The target is a Cro family DNA-binding transcriptional regulator from Pseudomonadota, possibly a single domain of the protein.

Target sequence: MNLTKQQATAIFGSGAALARALGITRGAVSQWPDKLDQQRTAMVIGAAVQSGRALPPGFIVPVDESDTPAAA

Starting nanobody, numbered sequentially along the chain: QVQLVESGGGSVQAGGSLRLSCAASGKLSDILVVGWFRQAPGKEREGVAALIISTGTAYYADSVKGRFTVSLDNAKNTVYLQMNSLKPEDTALYYCAAFSKSSSSFSIRNIFDYWGQGTQVTVSA

Structure prediction before any mutation:
């Protein structure tokens, strides 16, 4: 299962915050595809745990957007 | 499809050490991230550590950095949380959780698909 960039961004609140959590630039995040590969997804999830916020539950954006496949 | 069983919890005095184990079974090749979480009575569950299975990269909450180490034993399909220099505030029910690639559905509220039942860690002064 792979996150979307929108879901990854929502975990941290902004693209800038996502970039900071991963140690990369906002420009690099901007270049990401809308559907992340497994490696980027794993990286985002790992960084979210480090941020100290409980991942489940109540942290995350509405589910309906997460079910849309990018490749459809 | 993935089952997780925690063990290794117990009671220790402050300054002591414990090693928690998270034994995984089922479709292990699908596991991308193993996370450790904890929940103290009356508090929200919080992330403690995460291990990216493919790279061995580890992430730690600030409150445990330098004291806790996460590792993987591929031969035993087990992720460990080595907890050193334990403090009373580390007292909690500890859970391991897995994020897998094989889930065909996604709930943002529960990014980690698989959870153990937890193991209690108690640190007395």
């Amino acid at each position: 299962m792979n996150l979307t960039k929108q879901q990854a961004t929502a975990i941290f609140g902004s693209g800038a915050a996502l970039a900071r959590a991963l140690g990369i630039t906002r420009g690099a995040v901007s270049q990401w595809p809308d559907k992340l590969d497994q490696q980027r997804t794993a990286m985002v999830i790992g960084a979210a745990v480090q941020s100290g916020r409980a991942l489940p539950p109540g942290f995350i954006v509405p589910v309906d957007e997460s079910d849309t496949p990018a490749a459809a | 499809q993935v089952q997780l069983v925690e063990s290794g919890g117990g009671s220790v005095q402050a300054g002591g050490s414990l090693r928690l184990s998270c034994a995984a079974s089922g479709k292990l090749s699908d596991i991308l991230v193993v996370g450790w979480f904890r929940q103290a009575p009356g508090k929200e569950r919080e992330g403690v550590a995460a291990l990216i299975i493919s790279t061995g990269t580890a992430y730690y909450a600030d409150s445990v950095k330098g004291r806790f180490t996460v590792s993987l034993d591929n031969a035993k399909n087990t992720v460990y949380l080595q907890m050193n220099s334990l403090k009373p505030e580390d007292t909690a029910l500890y859970y391991c959780a897995a994020f897998s690639k094989s889930s065909s559905s996604f709930s943002i509220r529960n990014i980690f698909d698989y959870w153990g039942q937890g193991t209690q860690v108690t640190v007395s002064a």

Every structure and binding outcome here is a computed prediction, with no measured affinities behind it.

## Variant 1: Ala50

The first substitution was alanine 50 to isoleucine, in the binder's CDR2 loop, where the alanine rested against the target's Val49. Binding dropped, per the model, and the starting design remained the baseline. The variant had no dependable binding pose. A branched side chain probably needed more room than this spot against the target helix offered.

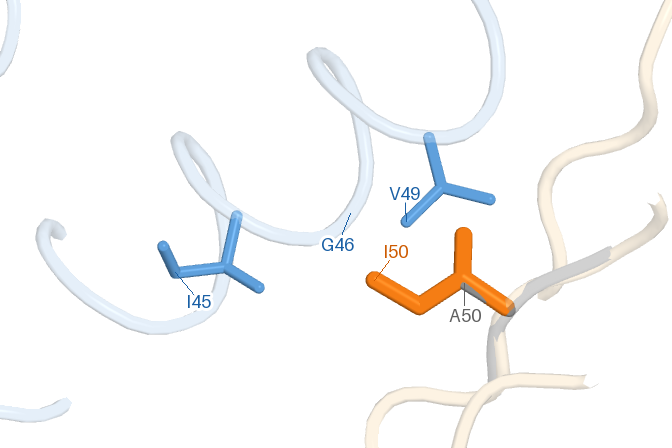
Alanine 50 to isoleucine, overlaid on the baseline pose by target Ile45, Gly46 and Val49, with the old side chain gray, the new one orange and the target blue. These views use one predicted model apiece and draw its polar contacts as dashes; the discussion ignores those that don't recur across predictions.

## Variant 2: Ser54

Serine 54 to tyrosine changed a CDR2 residue that only grazed the target's Gln39. Relative to the baseline, the variant was predicted to bind about the same, and it was not kept. The ring did pack against Gln39, but leaning on a flexible polar side chain may have been worth little.

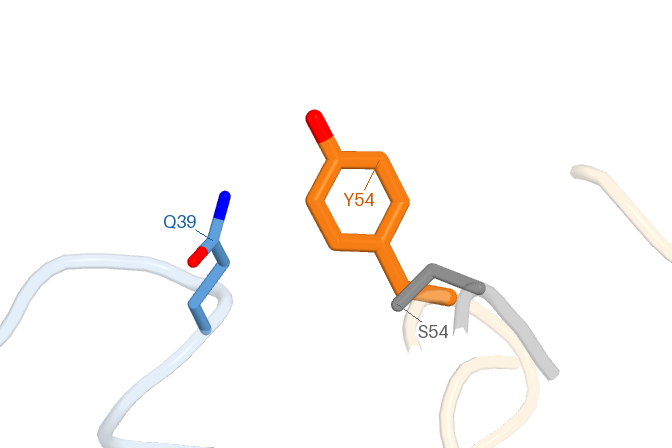
Serine 54 to tyrosine, beside target Gln39.

## Variant 3: Val33

Valine 33 to phenylalanine enlarged a CDR1 residue that sat on the target's Ala42 and Ile45. When this was modeled, the complex was destabilized, so the valine stayed. No reliable pose emerged. The rigid ring was probably too bulky to lie so close to the helix.

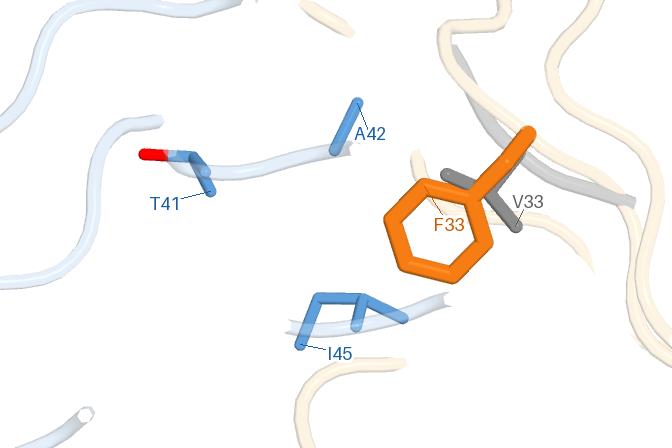
Valine 33 to phenylalanine, overlaid on the baseline pose by target Thr41, Ala42 and Ile45.

## Variant 4: Ser103 and Asn110

Two CDR3 substitutions came together, serine 103 to alanine and asparagine 110 to glycine. The serine brushed the target's Met1, and the asparagine had no consistent partner. Predicted affinity held roughly steady, and the baseline was unchanged. The pose was uncertain, so contacts could not explain the result, though neither old residue had much to lose.

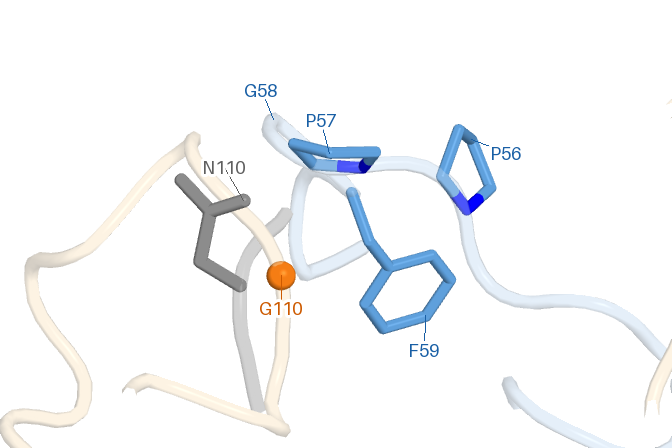
Asparagine 110 to glycine, near target Pro56, Pro57, Gly58 and Phe59.

## Variant 5: Ile108

Isoleucine 108 to serine altered a CDR3 residue that packed against the target's Gln7 and Ile60. For this variant, computed affinity fell below the baseline, and the isoleucine was retained. The model could not place the binder with confidence. A small polar serine presumably covered far less of the surface that the isoleucine had buried.

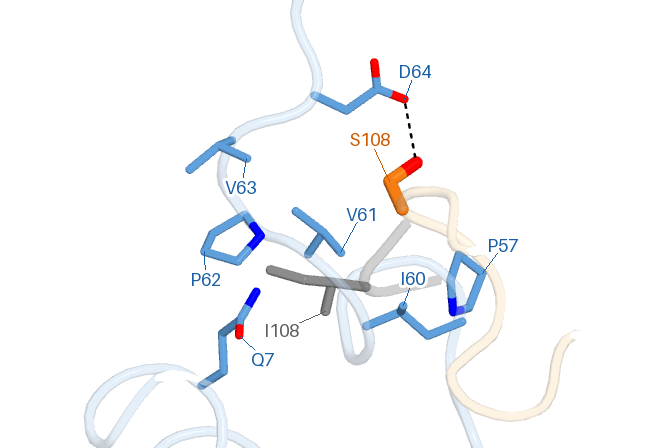
Isoleucine 108 to serine, with target Gln7, Pro57 and Ile60 through Asp64.

## Variant 6: Tyr59 and Ser100

This variant combined tyrosine 59 to glutamate in CDR2 with serine 100 to tyrosine in CDR3. Tyr59 lay across the target's Gly46, Ala47 and Gln50, while Ser100 just reached the target's Met1. The pair weakened predicted binding and was dropped. Its pose was unresolved. Glycine and alanine leave a flat patch on a helix that should suit a ring better than a charge, but the new tyrosine at 100 could also have been responsible.

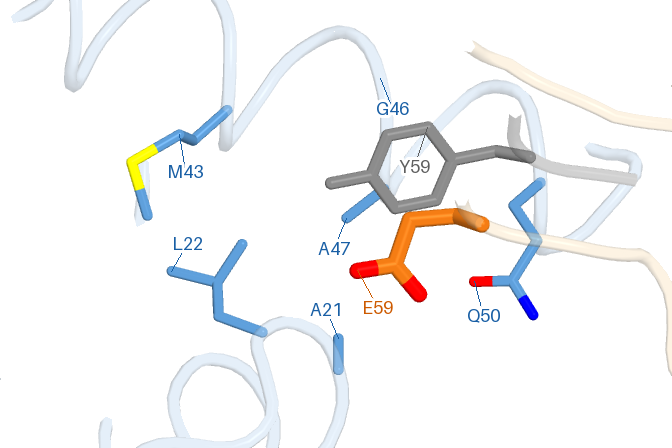
Tyrosine 59 to glutamate, near target Met43, Gly46, Ala47 and Gln50.

## Variant 7: Leu32

Next came leucine 32 to tryptophan, at a CDR1 position touching the target's Gln38. Modeled binding declined, and the leucine stayed. With no trustworthy pose to inspect, crowding by the much larger indole ring was only a plausible explanation.

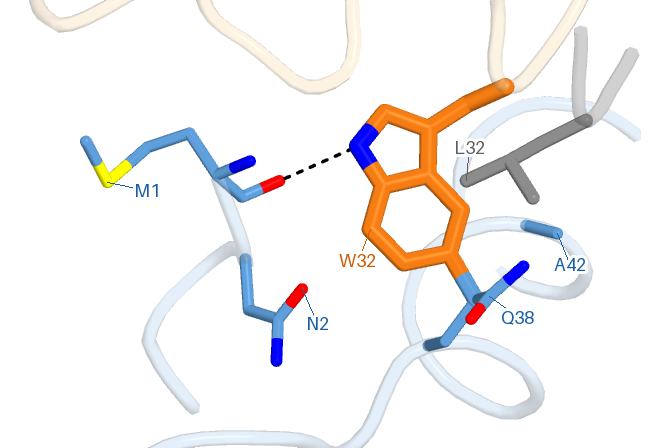
Leucine 32 to tryptophan, with target Met1, Asn2, Gln38 and Ala42.

## Variant 8: Ile111

Isoleucine 111 to valine trimmed one carbon from a CDR3 residue that packed on the target's Ile45. The variant was predicted to bind better than the baseline, and replaced it. Val111 kept Ile45 and also reached the target's Phe59, while the binder's Ile108 lost touch with target Ile60. The shorter side chain may have let the loop settle differently among these hydrophobic residues.

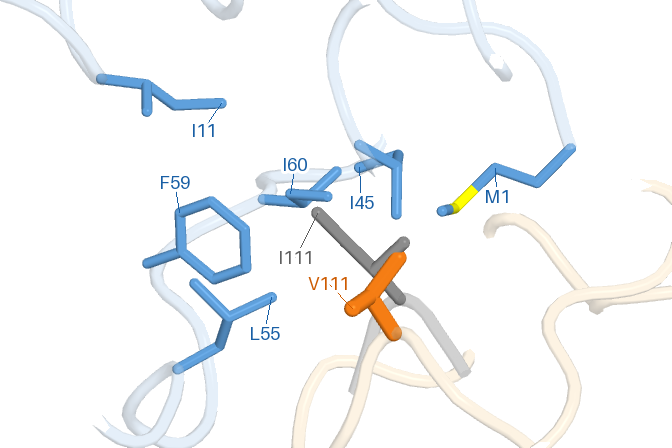
Isoleucine 111 to valine, among target Ile11, Ile45, Leu55, Phe59 and Ile60.

## Variant 9: Leu32 and Ser104

Leucine 32 to tryptophan was paired with serine 104 to valine in CDR3. The leucine touched the target's Gln38, and the serine made no lasting contact. In the model the complex was strongly destabilized, and neither substitution was kept. No convincing pose was found. Tryptophan had already been unfavorable alone, but the larger loss could have reflected either the valine or the different baseline.

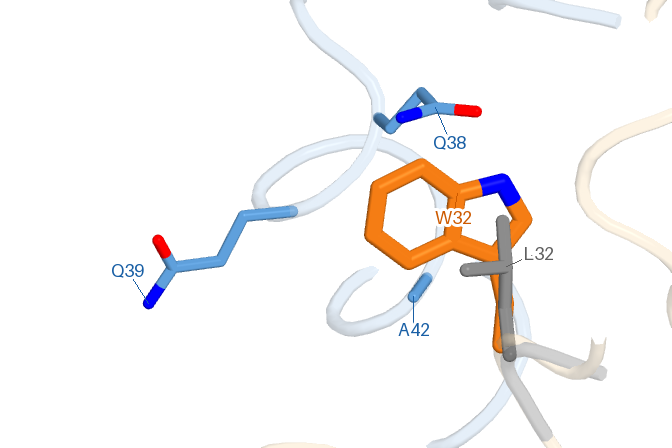
Leucine 32 to tryptophan, overlaid on the baseline pose by target Gln38, Gln39 and Ala42.

## Variant 10: Tyr59 and Phe106

Tyrosine 59 to phenylalanine came with phenylalanine 106 to arginine in CDR3. The tyrosine covered the target's Gly46, Ala47 and Gln50, and Phe106 lay against the target's Asp67. As a result of the pair, predicted affinity increased, and both entered the baseline.

The pose shifted. The binder's Phe59 kept the tyrosine's partners and added target Met43, which the binder's Ile52 and Thr57 now touched too. Arg106 had no stable contact. Losing the hydroxyl may have helped CDR2 settle against the nonpolar methionine, although the two substitutions could not be credited separately.

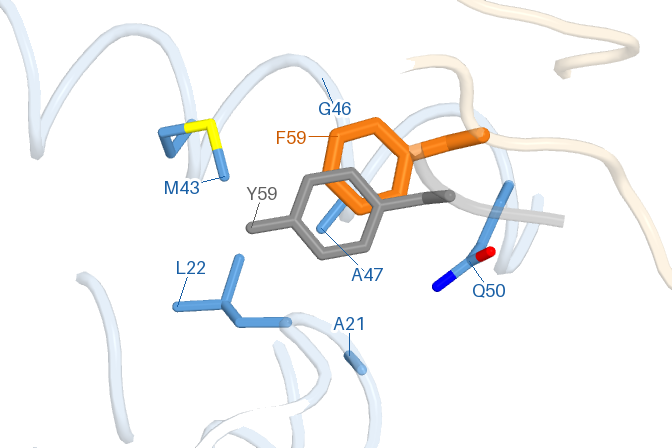
Tyrosine 59 to phenylalanine, with target Met43, Gly46, Ala47 and Gln50.

## Variant 11: Phe99

Phenylalanine 99 to arginine changed a CDR3 residue then resting on the target's Met1 and Thr41. Computed affinity rose, and this variant became the baseline.

Arg99 hydrogen-bonded to the backbone of target Met1 and packed on Ile45. Arginine probably suited the site because its hydrocarbon stem can pack while its tip donates hydrogen bonds. The binder also moved, bringing its Leu32 onto target Ala42, its Val33 onto Ile45 and its Tyr60 backbone into a hydrogen bond with Gln50. Binder Ala50 and Thr57 parted from target Gly46 and Met43, respectively.

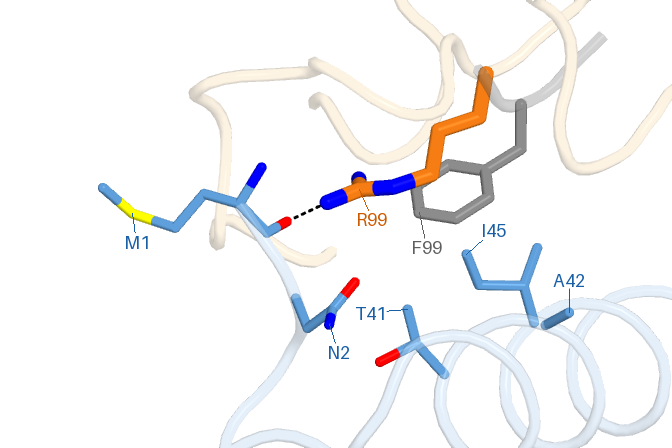
Phenylalanine 99 to arginine, with target Met1, Thr41, Ala42 and Ile45.

## Variant 12: Val33 and Arg106

Valine 33 to aspartate was combined with arginine 106 to phenylalanine. Val33 sat on the target's Ala42 and Ile45. Arg106 by now packed on the target's Met1 and Gln7, with a backbone hydrogen bond to the latter. The substitutions sharply weakened predicted binding and were discarded. The pose could not be pinned down. Burying a carboxylate against nonpolar residues was the likelier cost, though losing the arginine may have added to it.

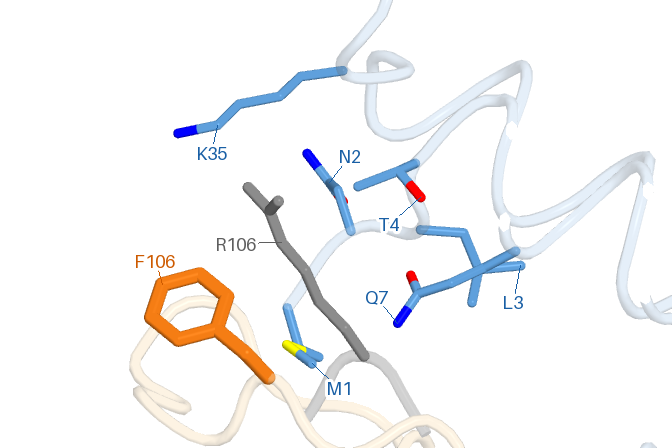
Arginine 106 to phenylalanine, near target Met1 through Thr4, Gln7 and Lys35.

## Variant 13: Arg99 and Val111

Arginine 99 to lysine and valine 111 to serine were tried together. Both old residues packed on the target's Ile45, and the arginine also hydrogen-bonded to the Met1 backbone. Binding dropped steeply, per the model, so the baseline stood.

In a shifted pose, Lys99 merely lay against target Met1, and Ser111 had no regular partner. The binder's Lys101 and Ser103 picked up Met1 as its Arg106 let go. Neither substituted position still covered Ile45, which probably mattered more than those gains.

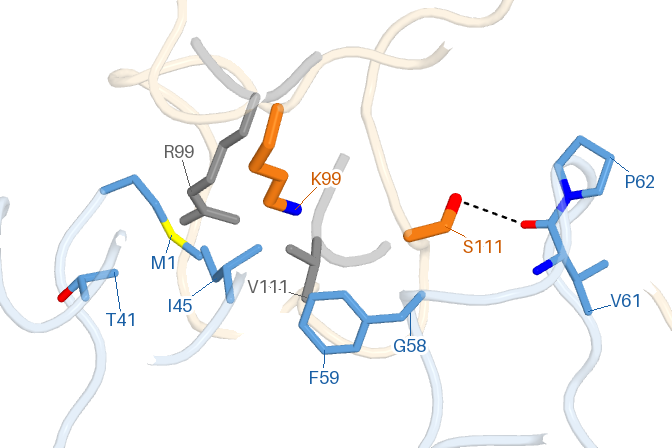
Arginine 99 to lysine and valine 111 to serine, with target Met1, Thr41, Ile45 and Phe59.

## Variant 14: Val33 and Arg99

Here the substitutions were valine 33 to leucine and arginine 99 to leucine. The valine touched the target's Ala42 and Ile45, and the arginine touched Ile45 and hydrogen-bonded to Met1. The variant was expected to bind about as well as the baseline, and was not adopted.

Leu33 kept the valine's partners, and Leu99 packed on target Met1 and Ile45. As the pose adjusted, the binder's Lys101 made backbone hydrogen bonds with target Met1 and Gln38, and its Arg106 left Met1 for a salt bridge with Asp67. With Ile45 still covered, these contacts may have offset the lost arginine hydrogen bond.

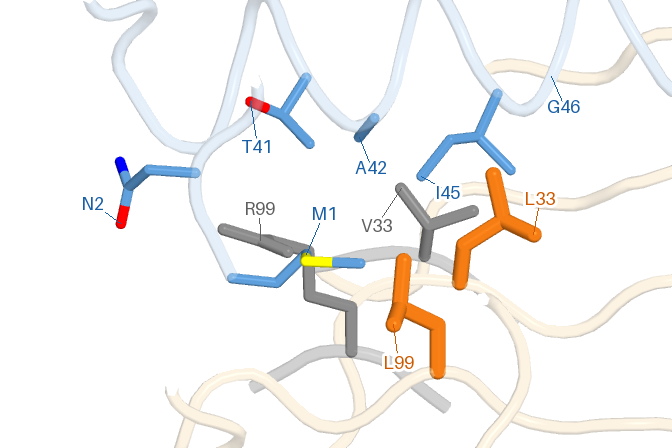
Valine 33 and arginine 99, each changed to leucine, with target Met1, Thr41, Ala42 and Ile45.

## Variant 15: Val33 and Phe112

Valine 33 to lysine accompanied phenylalanine 112 to isoleucine in CDR3. Val33 contacted the target's Ala42 and Ile45, and Phe112 spanned Ile45 and Val49. When the pair was modeled, the complex was greatly destabilized, and both were left behind. There was no credible pose. A charge on the hydrophobic helix face, the loss of a broad ring, or both could have been the cause.

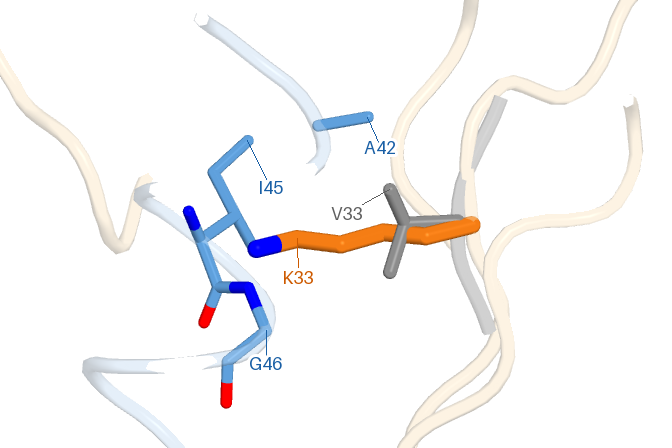
Valine 33 to lysine, overlaid on the baseline pose by target Ala42, Ile45 and Gly46.

## Variant 16: Phe59 and Ser105

Phenylalanine 59 to threonine was made alongside serine 105 to glycine in CDR3. The ring covered the target's Met43, Gly46, Ala47 and Gln50, whereas the serine only skimmed Met1. As a result, predicted affinity decreased sharply, and the baseline was retained. The binder's placement was uncertain. Threonine was probably too small to cover the ring's patch, and the glycine may also have loosened CDR3.

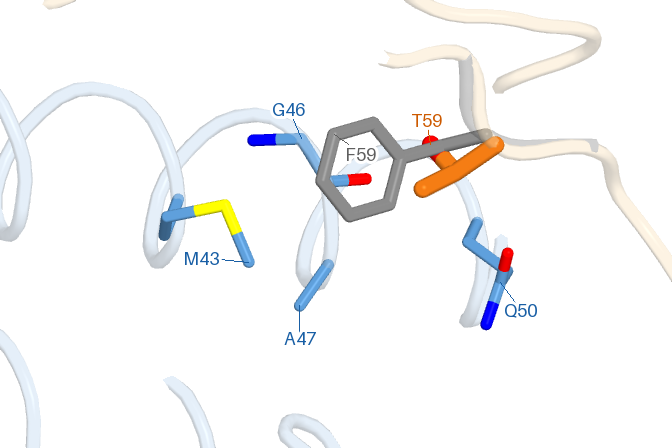
Phenylalanine 59 to threonine, overlaid on the baseline pose by target Met43, Gly46, Ala47 and Gln50.

## Variant 17: Arg109 and Val111

Arginine 109 to threonine and valine 111 to leucine both fell in CDR3. The arginine made glancing contact with the target's Pro56, Ile60 and Pro62, and the valine packed on Ile45. For this variant, computed affinity rose, making it the new baseline.

Thr109 packed on target Pro56, and Leu111 reached Ile11 and Ala54 as well as Ile45. The pose shifted, bringing the binder's framework residues Arg45 and Tyr95 onto target Val61, and its Ile108 onto Ala10. Leucine branches farther from the backbone than valine or isoleucine and may have filled this hydrophobic site better, but its share could not be separated from the threonine's.

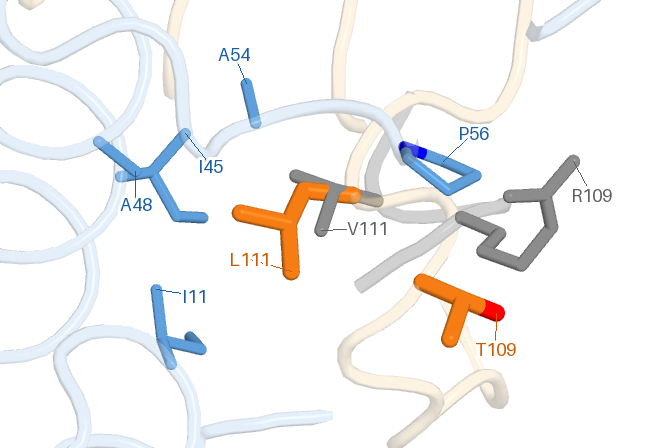
Arginine 109 to threonine and valine 111 to leucine, with the old binder overlaid on the new pose by target Ile11, Ile45, Ala54 and Pro56.

## Variant 18: Leu32 and Phe59

Leucine 32 to valine was paired with phenylalanine 59 to tyrosine. Leu32 touched the target's Gln38 and Ala42, and Phe59 lay over Met43, Gly46, Ala47 and Gln50. Together they greatly weakened predicted binding and were not kept.

Val32 retained the leucine's partners, while Tyr59 lost only target Met43. That echoed variant 10 and suggested that the hydroxyl was unwelcome, but the small change in contacts did not fully explain so large a drop, and the valine may have contributed.

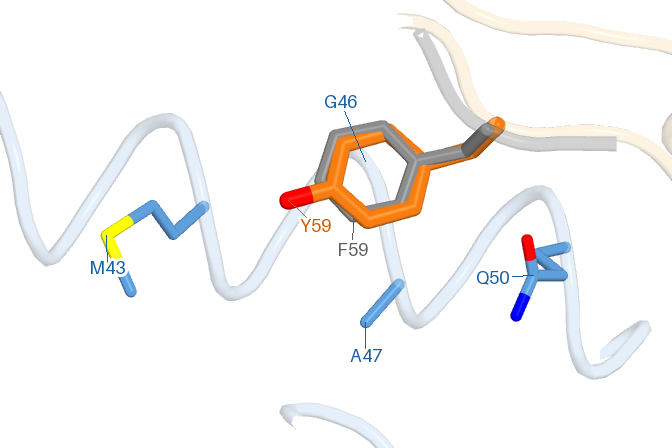
Phenylalanine 59 to tyrosine, with target Met43, Gly46, Ala47 and Gln50.

## Variant 19: Phe112

Phenylalanine 112 to tryptophan enlarged the ring resting on the target's Ile45 and Val49. Binding fell, per the model, and the phenylalanine stayed.

Trp112 kept both partners and hydrogen-bonded to the backbone of target Ala54. However, the binder's Phe37, Tyr95 and Leu111 lost contact with target Val49, Val61 and Ile45, respectively. The larger ring seemed to gain its hydrogen bond at the expense of the surrounding packing.

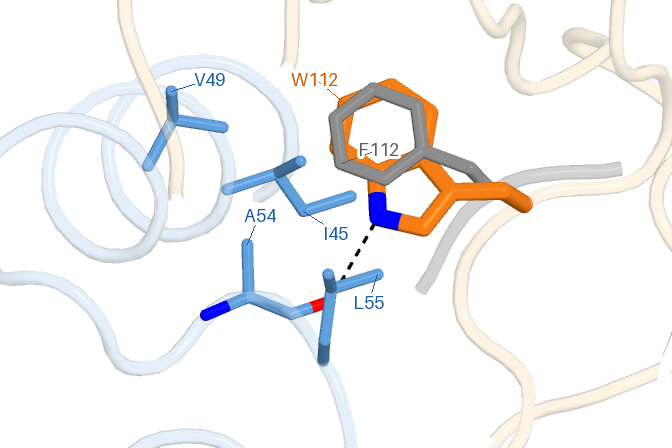
Phenylalanine 112 to tryptophan, with target Ile45, Val49, Ala54 and Leu55.

## The resulting design

Variant 17 was the best overall, predicted to bind far better than the starting nanobody and with a confidently modeled interface. It differed from the start by tyrosine 59 to phenylalanine, phenylalanine 99 to arginine, phenylalanine 106 to arginine, arginine 109 to threonine and isoleucine 111 to leucine.

Final sequence: QVQLVESGGGSVQAGGSLRLSCAASGKLSDILVVGWFRQAPGKEREGVAALIISTGTAFYADSVKGRFTVSLDNAKNTVYLQMNSLKPEDTALYYCAARSKSSSSRSITNLFDYWGQGTQVTVSA

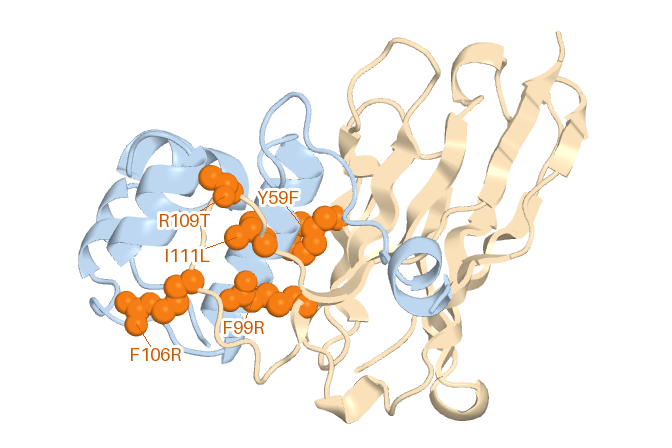
The final complex, with the target pale blue, the binder pale orange and the side chains that differ from the start as orange spheres.

## What this target wants

The predictions favored close, mostly nonpolar packing along the target helix from Gln38 to Gln50, especially around Ile45. On the binder, that meant modest aliphatic side chains at 32 and 33, a small alanine at 50, and phenylalanine at 59 and 112. Position 111 did well with valine or leucine, and 108 preferred isoleucine to serine. Position 99 suited a side chain able to reach target Ile45, with arginine adding a hydrogen bond to the Met1 backbone.

The target's loop from Ala54 to Pro62 supplied a second surface, met by the binder's Thr109 and by framework residues including Phe37, Arg45, Tyr95 and Trp115. Those framework positions were never varied, and Thr109 and Arg106 each arrived with another substitution, so their individual worth remained uncertain.

The predictions argued against extra bulk at binder positions 32, 33, 50 and 112, though leucine at 33 was tolerated in one pairing. Variants with a charge at 33 or 59, or a small polar residue at 59, 108 or 111, also fared poorly, mostly in combination with other substitutions. An added contact or hydrogen bond was not enough on its own, and the model favored side chains that fitted without disturbing the packing around target Ile45 and Val49.